# Reading a Helical Minibinder Against DNA Polymerase III Subunit Chi

Our target is the chi subunit of DNA polymerase III from Vibrio, possibly one domain of it.

Target sequence: MTVVTFYVLQDDSPQSSDAGFEEYVLFLLGHFASQNAKIYLNCADKSHAHRWDDKLFAQNATHFIAHNLIGEGPRYGSPLEIGHEGLKPSFNRNLVININLENSETIFARSASQVIEFVPCSEKQKQAARERFKRYREAGAEVQTVNVDTSH

Starting binder, our first baseline: MRSIDKKIIQVVEQMAELAKEGDEESIEIIQRMAQQLANLLRKAKRSGGWFAQAANMDELIEAIEELNTNPEDLEDLSEPVIELKNIIERIKKR

Predicted starting complex, target first:
Amino acid sequence: MTVVTFYVLQDDSPQSSDAGFEEYVLFLLGHFASQNAKIYLNCADKSHAHRWDDKLFAQNATHFIAHNLIGEGPRYGSPLEIGHEGLKPSFNRNLVININLENSETIFARSASQVIEFVPCSEKQKQAARERFKRYREAGAEVQTVNVDTSH
Amino acid sequence: MRSIDKKIIQVVEQMAELAKEGDEESIEIIQRMAQQLANLLRKAKRSGGWFAQAANMDELIEAIEELNTNPEDLEDLSEPVIELKNIIERIKKR
Repeated sequence: MTVVTFYVLQDDSPQSSDAGFEEYVLFLLGHFASQNAKIYLNCADKSHAHRWDDKLFAQNATHFIAHNLIGEGPRYGSPLEIGHEGLKPSFNRNLVININLENSETIFARSASQVIEFVPCSEKQKQAARERFKRYREAGAEVQTVNVDTSH
Repeated sequence: MRSIDKKIIQVVEQMAELAKEGDEESIEIIQRMAQQLANLLRKAKRSGGWFAQAANMDELIEAIEELNTNPEDLEDLSEPVIELKNIIERIKKR
């Protein structure tokens, strides 16, 4: 059974901006990687995935997470696999984090034990999140929400 | 120089610097970087970068990945890092 958690971003918070959202995702990746989660990061498209590949490589040594783009990793997968819309994780993952906020038609109800989705602040992205929430419930996933702590 | 080769050089230099520290935290970071180095080397091997020309590349990649499983023998396992450092120094002279 998959548990899906929608992280609700707060209006006028640091995380409501593009840069602040990216920093928050980096924080979540570090947090869950330190717990030995095997993570799949779902980006919007190939270009988006490559930007995140570069971003993760640029992390300083103390925050470094071994990672690979889908199709480039070791046989068993690295701690963090980066894919994009239209792809599936290469193997069963502990955690999927979906950062395709607008055009995500894929649901991950069978891809991991936990899924993190976001409820962003724009009305378009909120509507997309509401549609994904409904689709996860219809697929039989347990769906919950969490308000993002603005201190990060 | 290709982007992949620059990334490999950067990781090797960071690992070599950390190896001088020798404490438990530095060893853990080296292990995470070793996994990434192996991934980069595999990518370079497929794409034909400078490192694709190294003899025994498969053996080197395997030795580097073993740093994740046998950290207490770091002196014995540091030889792959030294070999990569020597290769990098040859490249920088060209």

Structures and outcomes here are all computed: a shift in binding is a prediction, never a measurement.

## 1. Arg32Gln/Leu67Ile

We begin on the binder's second helix, where Arg32 hydrogen-bonds to the backbone of the target's Phe64. Glutamine takes its place. On helix 3, Leu67, which has no steady contact with the target, becomes isoleucine.

This candidate is predicted to diminish binding severely, and the baseline stays. The model cannot settle on a placement for it, so there are no new contacts to read. Glutamine is polar but uncharged, and losing arginine's charge may matter; the pair of replacements leaves that open.

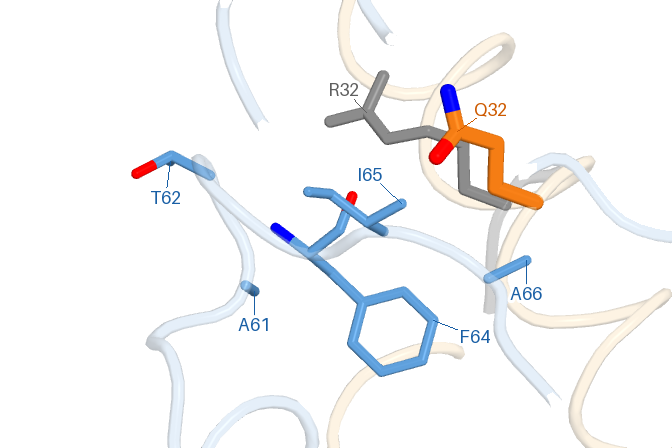
Close-up of Arg32Gln with target residues Ala61, Thr62, Phe64, Ile65 and Ala66; the old side chain is gray, the new one orange and the target blue. Here and below, any dashes link polar atoms that lie close in one sampled model; only those that persist from model to model count as bonds in the text.

## 2. Ile29Lys/Leu40Tyr/Arg42Trp

All three positions lie on helix 2. In the baseline, Ile29 rests against the target's Ala61 and Thr62, while Leu40 only grazes Phe57 and Arg42 only grazes Pro74. They become lysine, tyrosine and tryptophan.

The candidate scores far below the baseline in the predictions, and is not carried forward. Again the modelled complex is too uncertain to give contacts. One plausible problem is Lys29, which brings a charge to a spot where a nonpolar side chain had been touching Ala61.

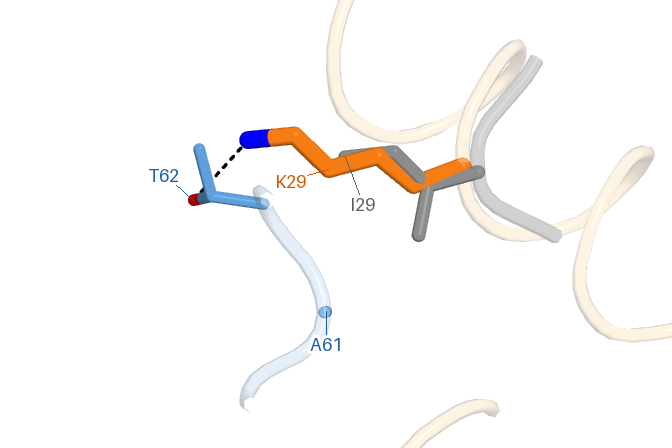
Close-up of Ile29Lys with target residues Ala61 and Thr62.

## 3. Arg32His/Lys43Gly/Glu65Lys

Back to Arg32 and its hydrogen bond to the Phe64 backbone, now with histidine as the replacement. Further along helix 2, Lys43 forms a salt bridge with the target's Glu72 and lies against it; it becomes glycine. On helix 3, Glu65, in slight contact with Pro74, becomes lysine.

Expected binding is hurt badly, so the baseline holds. No trustworthy arrangement emerges at the interface. Glycine has no side chain to answer Glu72's negative charge, which may contribute, but the three changes are not separated.

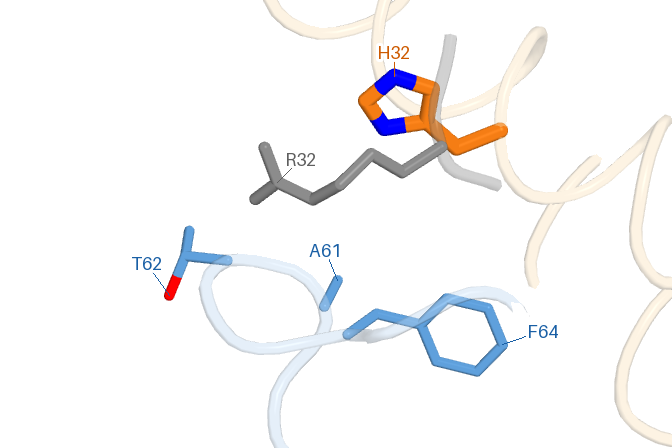
Close-up of Arg32His with target residues Ala61, Thr62 and Phe64.

## 4. Met33Phe/Gln35Ile

Two helix 2 neighbors change together. Met33 touches the target's Ala61 and Phe64, and Gln35 lies against Ala66 and Pro79. Phenylalanine and isoleucine replace them.

The modelled interaction gets plainly stronger, and this candidate becomes the baseline. Phe33 and Ile35 meet the same target residues as their predecessors. A likely reason is that an aromatic ring suits Phe64, and a nonpolar side chain suits Ala66 and Pro79 better than a polar one.

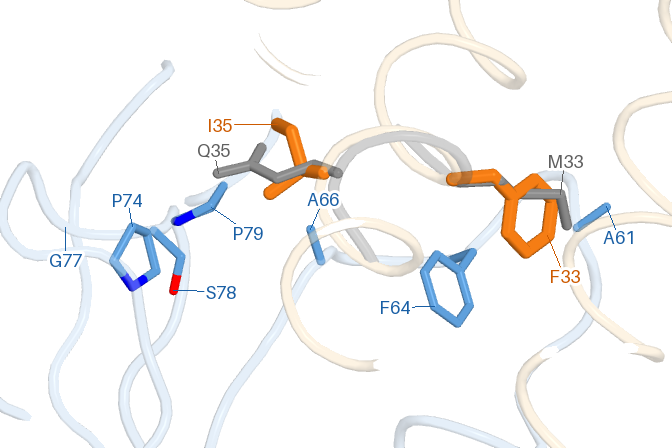
Close-up of Gln35Ile and Met33Phe with target residues Ala61, Phe64, Ala66, Pro74, Gly77, Ser78 and Pro79.

## 5. Arg32Gln/Phe33Ile/Gln36Glu

Working from the new baseline, we return to Arg32, still bonded to the Phe64 backbone, and replace it with glutamine. Phe33, against Ala61 and Phe64, becomes isoleucine. Gln36, which touches Phe64 and His67 and hydrogen-bonds to both the backbone and side chain of His67, becomes glutamate.

This is predicted to weaken binding greatly; the baseline survives. The model offers no dependable pose. Isoleucine lacks the ring that Phe33 presents to Phe64, a possible factor among three.

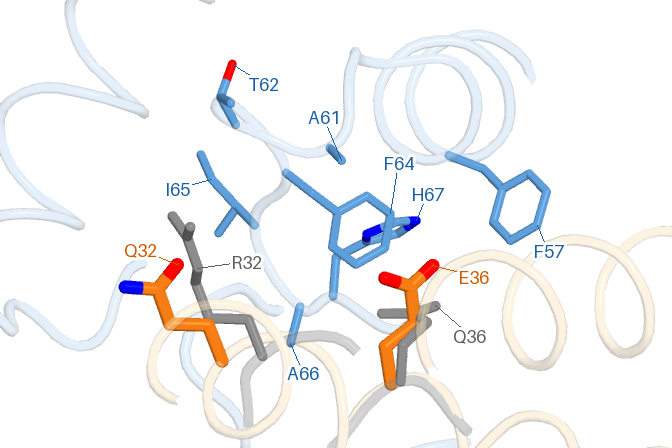
Close-up of Gln36Glu and Arg32Gln, laid onto the earlier design's pose, with target residues Phe57, Ala61, Thr62, Phe64, Ile65, Ala66 and His67.

## 6. Gln10Asp/Phe33Gln/Glu65Leu

Gln10, on helix 1, lies against the target's Phe57 and becomes aspartate. Phe33, with its Ala61 and Phe64 contacts, becomes glutamine. Glu65, here hydrogen-bonded to Tyr76, becomes leucine.

The candidate scores far below the baseline by prediction, and is dropped. This time we can see the interface. Asp10 only grazes Phe57, Gln33 keeps Phe64 but loses Ala61, and Leu65 has no steady contact. Ile35 also loses Pro79, while Arg42 gains contact with Gly73 and a hydrogen bond to its backbone. Polar Gln33 is probably a poorer match for this nonpolar patch.

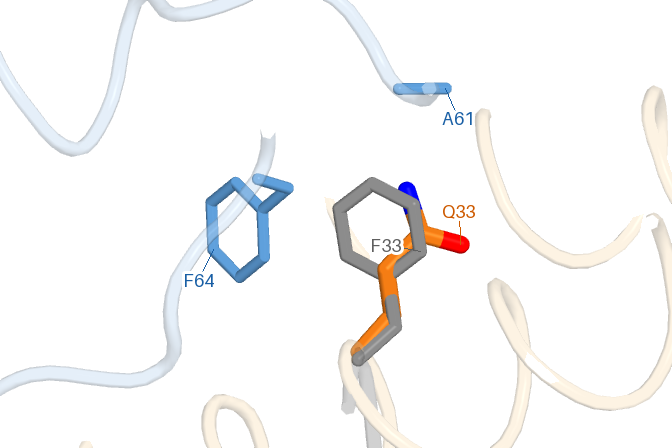
Close-up of Phe33Gln with target residues Ala61 and Phe64.

## 7. Arg32Gln/Asn39Val/Arg46Gln

Arg32 becomes glutamine once more, giving up its bond to the Phe64 backbone. Asn39, which hydrogen-bonds to the backbone of the target's His67, becomes valine. Arg46, in faint contact with Gly71 and Glu72, becomes glutamine. All three are on helix 2.

The set is predicted to boost binding, a plain gain, and we adopt it as the baseline. Gln32 now hydrogen-bonds to the Ala66 backbone, Val39 lies against the target's Asn68 and Pro74, and Gln46 has no steady contact. Elsewhere, Ile35 reaches Ser78, and Glu65 meets Pro74 and hydrogen-bonds to the Arg75 backbone. Nonpolar valine beside Pro74 is a sensible match, though the credit belongs to the set.

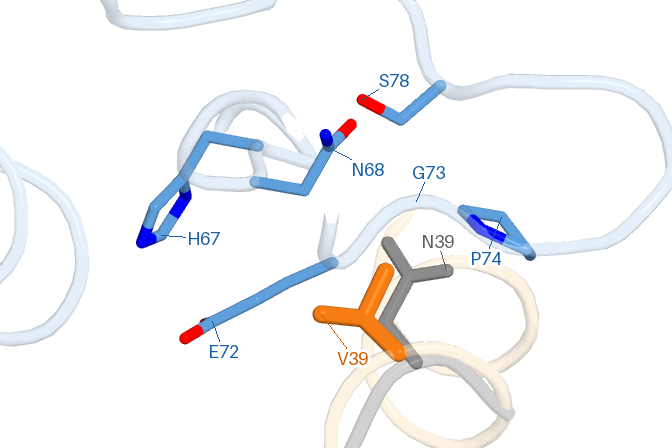
Close-up of Asn39Val with target residues His67, Asn68, Glu72, Gly73, Pro74 and Ser78.

## 8. Phe33Tyr/Glu66Gln

Phe33, still against Ala61 and Phe64, becomes tyrosine. Next to Glu65 on helix 3, Glu66 forms a salt bridge with the target's Arg75, and both touches and hydrogen-bonds to Tyr76. It becomes glutamine.

Predicted binding is essentially unchanged, so the baseline remains. Tyr33 keeps both contacts, and Gln66 keeps the hydrogen bond to Tyr76 but loses the salt bridge. Arg42 now sits near Arg75, like charge beside like. Tyrosine preserves the aromatic ring, which may be why position 33 accepts it.

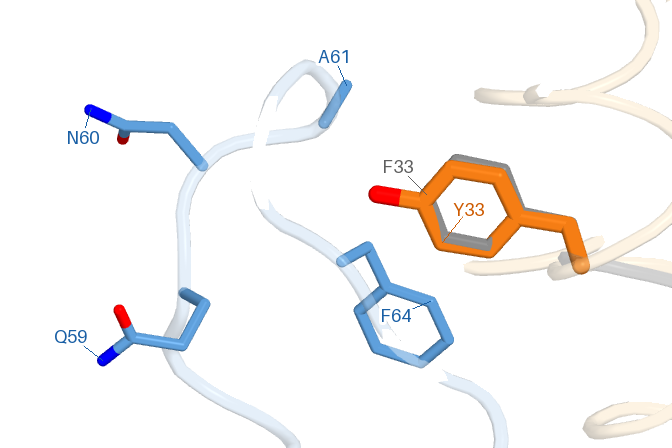
Close-up of Phe33Tyr with target residues Gln59, Asn60, Ala61 and Phe64.

## 9. Lys7Gly/Phe33Lys/Lys43Asp

On helix 1, Lys7 forms a salt bridge with the target's Asp54 and lies against Phe57; it becomes glycine. Phe33 becomes lysine, facing Ala61 and Phe64. Lys43, paired with Glu72, becomes aspartate.

The expected effect is strongly harmful, and the baseline is kept. The prediction gives no reliable interface to inspect. Charge offers a likely reason: Asp43 would set a negative side chain near the negative Glu72, where a positive one had been.

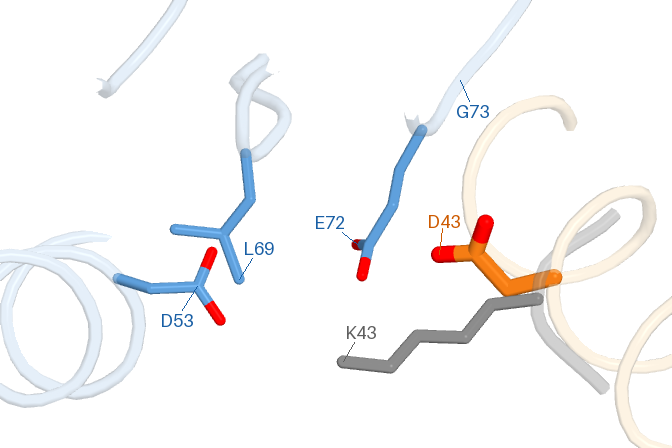
Close-up of Lys43Asp with target residues Asp53, Leu69, Glu72 and Gly73.

## 10. Gln10Val/Gln14Leu/Arg42Asp

Gln10 rests on Phe57, and Gln14, also on helix 1, just reaches Ala61. They become valine and leucine. Arg42, in light contact with the target's Gly73, Pro74 and Arg75, becomes aspartate.

The modelled interaction gets weaker, and the baseline stands. Val10 and Leu14 have no steady contact. Asp42 does touch Gly73 and hydrogen-bond to its backbone, and Val39 gains Gly73 too, but Glu65 loses its contacts with Pro74 and Arg75. Those losses may outweigh the gains.

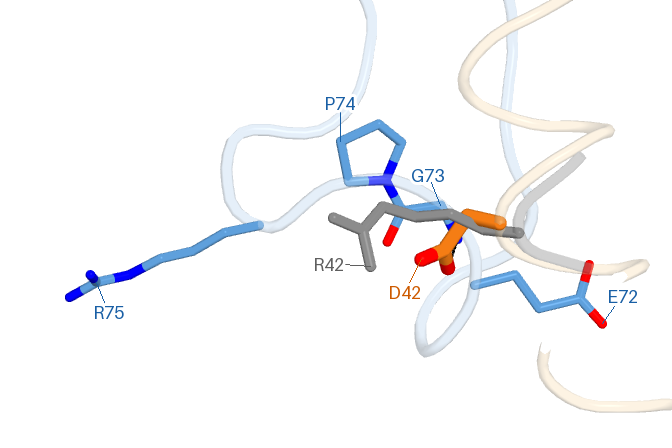
Close-up of Arg42Asp with target residues Glu72, Gly73, Pro74 and Arg75.

## 11. Glu65Gly/Glu66Gln

Two helix 3 neighbors change. Glu65 touches Pro74, Arg75 and Tyr76 and hydrogen-bonds to the Arg75 backbone; it becomes glycine. Glu66, with its Arg75 salt bridge and Tyr76 contacts, becomes glutamine.

This candidate scores below the baseline in the predictions and goes no further. Gly65 just grazes Tyr76, and Gln66 has only faint contact with Arg75 and Tyr76. Arg42 gains a hydrogen bond to the Gly73 backbone. The likely cost is the removal of two negative side chains facing the positive Arg75.

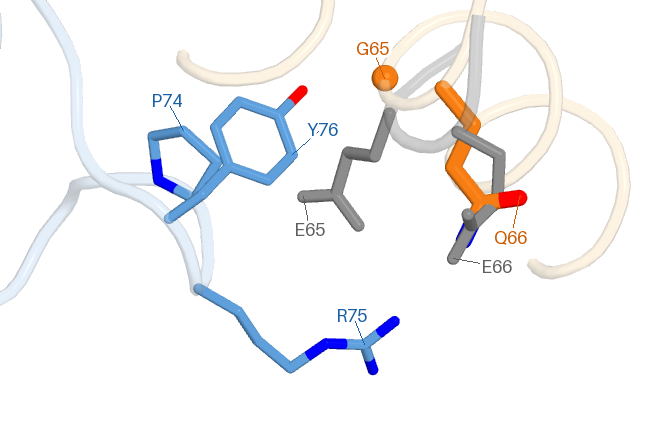
Close-up of Glu65Gly and Glu66Gln with target residues Pro74, Arg75 and Tyr76.

## 12. Glu25Ile/Arg42Glu

Glu25, on helix 2, has no steady contact with the target and becomes isoleucine. Arg42, loosely placed by Gly73, Pro74 and Arg75, becomes glutamate.

Binding is predicted to diminish, and the baseline is unchanged. Ile25 remains without contact. Glu42 touches Gly73, as does Val39, yet Glu65 again loses Pro74 and Arg75. As with Asp42, a closer contact at Gly73 does not bring a better prediction; the contacts do not show which replacement is responsible.

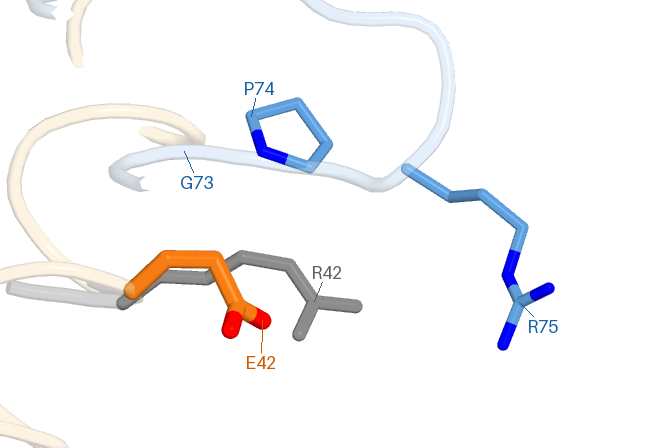
Close-up of Arg42Glu with target residues Gly73, Pro74 and Arg75.

## 13. Gln36Leu/Lys43Arg

Gln36 touches Phe64 and His67 and hydrogen-bonds to His67's backbone and side chain. It becomes leucine. Lys43, bridged to Glu72, becomes arginine.

The pair is expected to hurt binding heavily, so the baseline stays. Leu36 touches Phe57, Phe64 and His67, but both hydrogen bonds are gone. Arg43 forms salt bridges with Asp53 and Glu72. Since position 43 keeps its positive charge, the lost hydrogen bonds are the likelier problem, though not an isolated one.

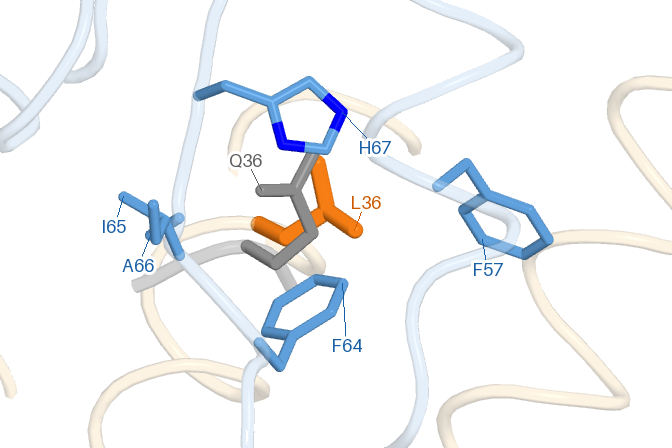
Close-up of Gln36Leu with target residues Phe57, Phe64, Ile65, Ala66 and His67.

## 14. Phe33Ile/Gln36Glu/Glu65Asp

Phe33, against Ala61 and Phe64, becomes isoleucine. Gln36, bonded to His67, becomes glutamate. Glu65, holding Pro74, Arg75 and Tyr76, becomes aspartate.

The candidate falls far below the baseline in predicted binding. Glu36 keeps every listed contact of Gln36. Ile33, however, only grazes Phe64, Asp65 keeps just Arg75, and Glu66 loses its hydrogen bond to Tyr76. The missing aromatic ring at 33 and the shorter acid at 65 are both plausible causes.

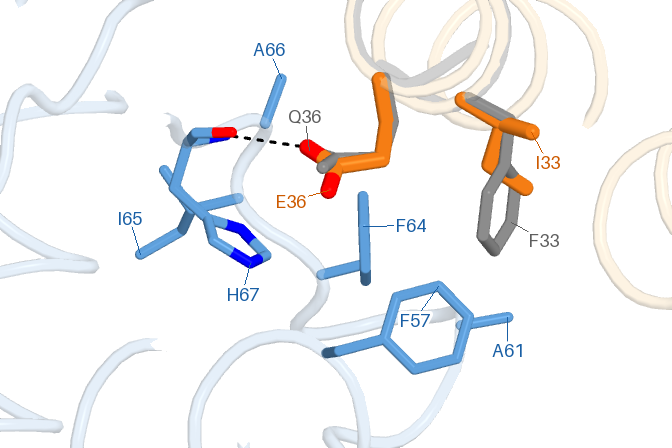
Close-up of Gln36Glu and Phe33Ile with target residues Phe57, Ala61, Phe64, Ile65, Ala66 and His67.

## 15. Lys7Asn/Gln14Leu/Glu65Arg

Lys7, bridged to Asp54 and resting on Phe57, becomes asparagine. Gln14, barely reaching Ala61, becomes leucine. Glu65, in contact with Pro74, Arg75 and Tyr76, becomes arginine.

Predicted binding gets worse, and we keep the baseline. Asn7 retains Phe57 without the salt bridge, while Leu14 and Arg65 have no steady contacts. Glu66 loses its bonds to Arg75 and Tyr76, and Thr69 loses Tyr76; Lys43 gains a salt bridge with Asp53. Arg65 probably suits this region poorly because the target's Arg75 is also positive.

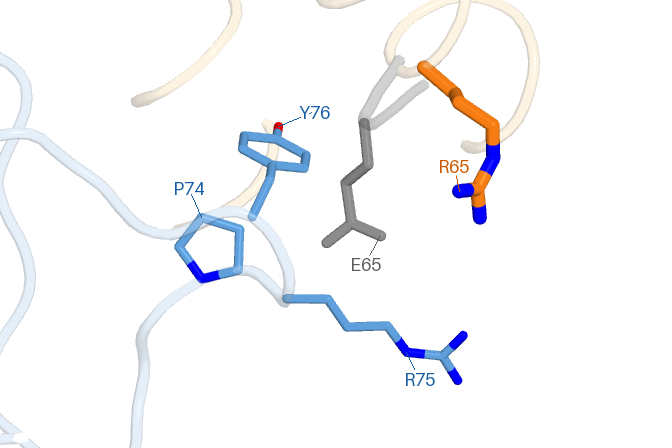
Close-up of Glu65Arg with target residues Pro74, Arg75 and Tyr76.

## 16. Gln10Asp/Val11Ala/Phe33Leu

On helix 1, Gln10 and Val11 both lie against Phe57; they become aspartate and alanine. Phe33, against Ala61 and Phe64, becomes leucine.

The model expects weaker binding, and the baseline holds. Asp10 only skims Phe57, Ala11 loses it, and Leu33 keeps Phe64 but not Ala61. Gln36 gains Phe57. Smaller nonpolar side chains at 11 and 33 probably cover this patch less well.

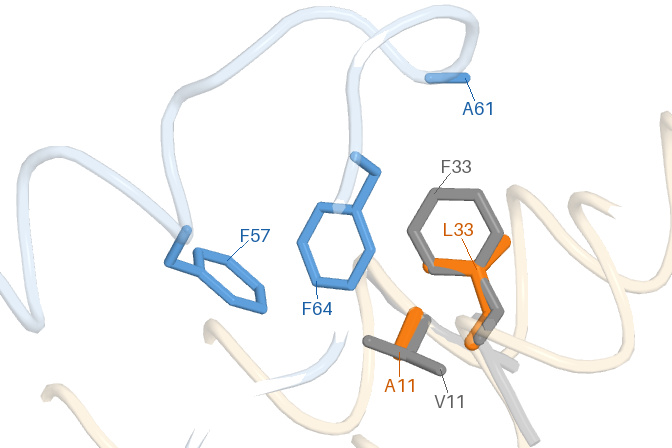
Close-up of Phe33Leu and Val11Ala with target residues Phe57, Ala61 and Phe64.

## 17. Lys7Arg/Ala63Thr/Leu67Ile

Lys7, with its Asp54 salt bridge and Phe57 contact, becomes arginine. On helix 3, Ala63 and Leu67, neither in steady contact with the target, become threonine and isoleucine.

The set scores plainly above the baseline in the predictions and replaces it. Arg7 keeps both contacts of Lys7, while Thr63 and Ile67 still have none. Arginine preserves the positive charge facing Asp54, but the listed contacts do not explain the gain.

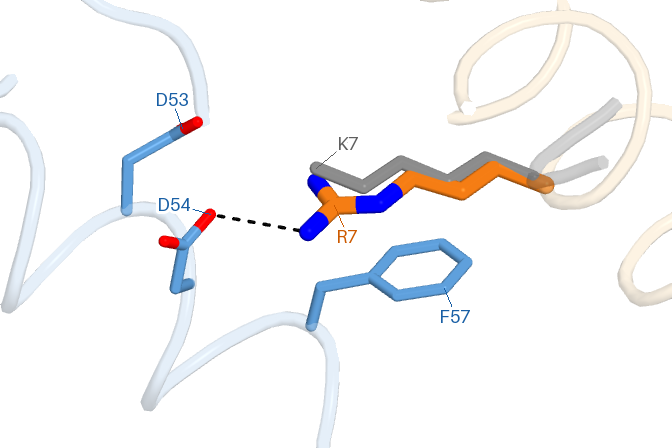
Close-up of Lys7Arg with target residues Asp53, Asp54 and Phe57.

## 18. Arg7Pro/Val11Phe/Glu65Asp

Arg7, bridged to Asp54 and resting on Phe57, becomes proline. Val11, against Phe57, becomes phenylalanine. Glu65, touching Pro74 and Arg75 and bonded to the Arg75 backbone, becomes aspartate.

This is predicted to diminish binding, and the baseline stays. Phe11 touches both Phe57 and Phe64, but Pro7 only grazes Phe57, and Asp65 moves to Tyr76, touching it and hydrogen-bonding to it. The binder gains Leu40 on Phe57, Arg42 on Pro74 and its own Asn68 bonded to Tyr76. It loses Gln10 on Phe57, Val39 on Pro74 and Glu66's salt bridge with Arg75. Proline carries no charge to pair with Asp54, one likely cost.

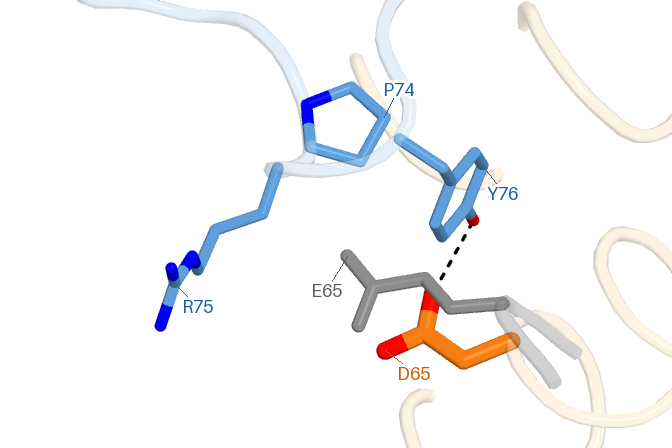
Close-up of Glu65Asp with target residues Pro74, Arg75 and Tyr76.

## What This Target Wants

The overall best is candidate 17, predicted to bind far better than the start, with a confidently modelled interface.

Best design sequence: MRSIDKRIIQVVEQMAELAKEGDEESIEIIQQFAIQLAVLLRKAKQSGGWFAQAANMDELIETIEEINTNPEDLEDLSEPVIELKNIIERIKKR

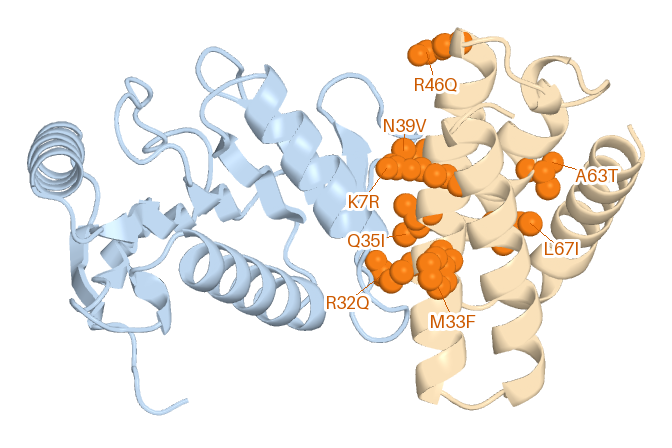
The whole final complex, with the target pale blue, the binder pale orange and the side chains that differ from the start shown as orange spheres.

The predictions favor a nonpolar center on helix 2. Position 33 wants an aromatic side chain against Ala61 and Phe64: phenylalanine serves, and tyrosine comes out about even. Glutamine, lysine, isoleucine and leucine there all appear in losing candidates, always with other changes. Isoleucine suits 29 and 35, and valine suits 39 near Pro74. On helix 1, Gln10 and Val11 cover Phe57; a larger phenylalanine at 11 adds contact, but not in a winning combination.

Around that center, polarity and charge need to match. Gln36 is best kept for His67, since both leucine and glutamate there come with large losses, even though glutamate can keep the contacts. Gln32 works in the best design, but the same replacement also sits in two failures, so its value may depend on its partners.

Position 7 favors a positive side chain for Asp54, and 43 favors lysine for Glu72; arginine at 43 keeps the charge but is tested only in a losing pair. On helix 3, Glu65 and Glu66 face Arg75 and Tyr76. Every replacement tried at 65 belongs to a losing candidate, whereas glutamine at 66 is tolerated alongside Tyr33.

What to avoid, then, is charge against the Ala61 and Phe64 patch, an acid facing Glu72, and a positive side chain at 65 near Arg75. An acid at 42 is also doubtful: it gains Gly73, but both times Glu65 loses its contacts. Most of these lessons come from grouped replacements, so they are leanings to test one at a time.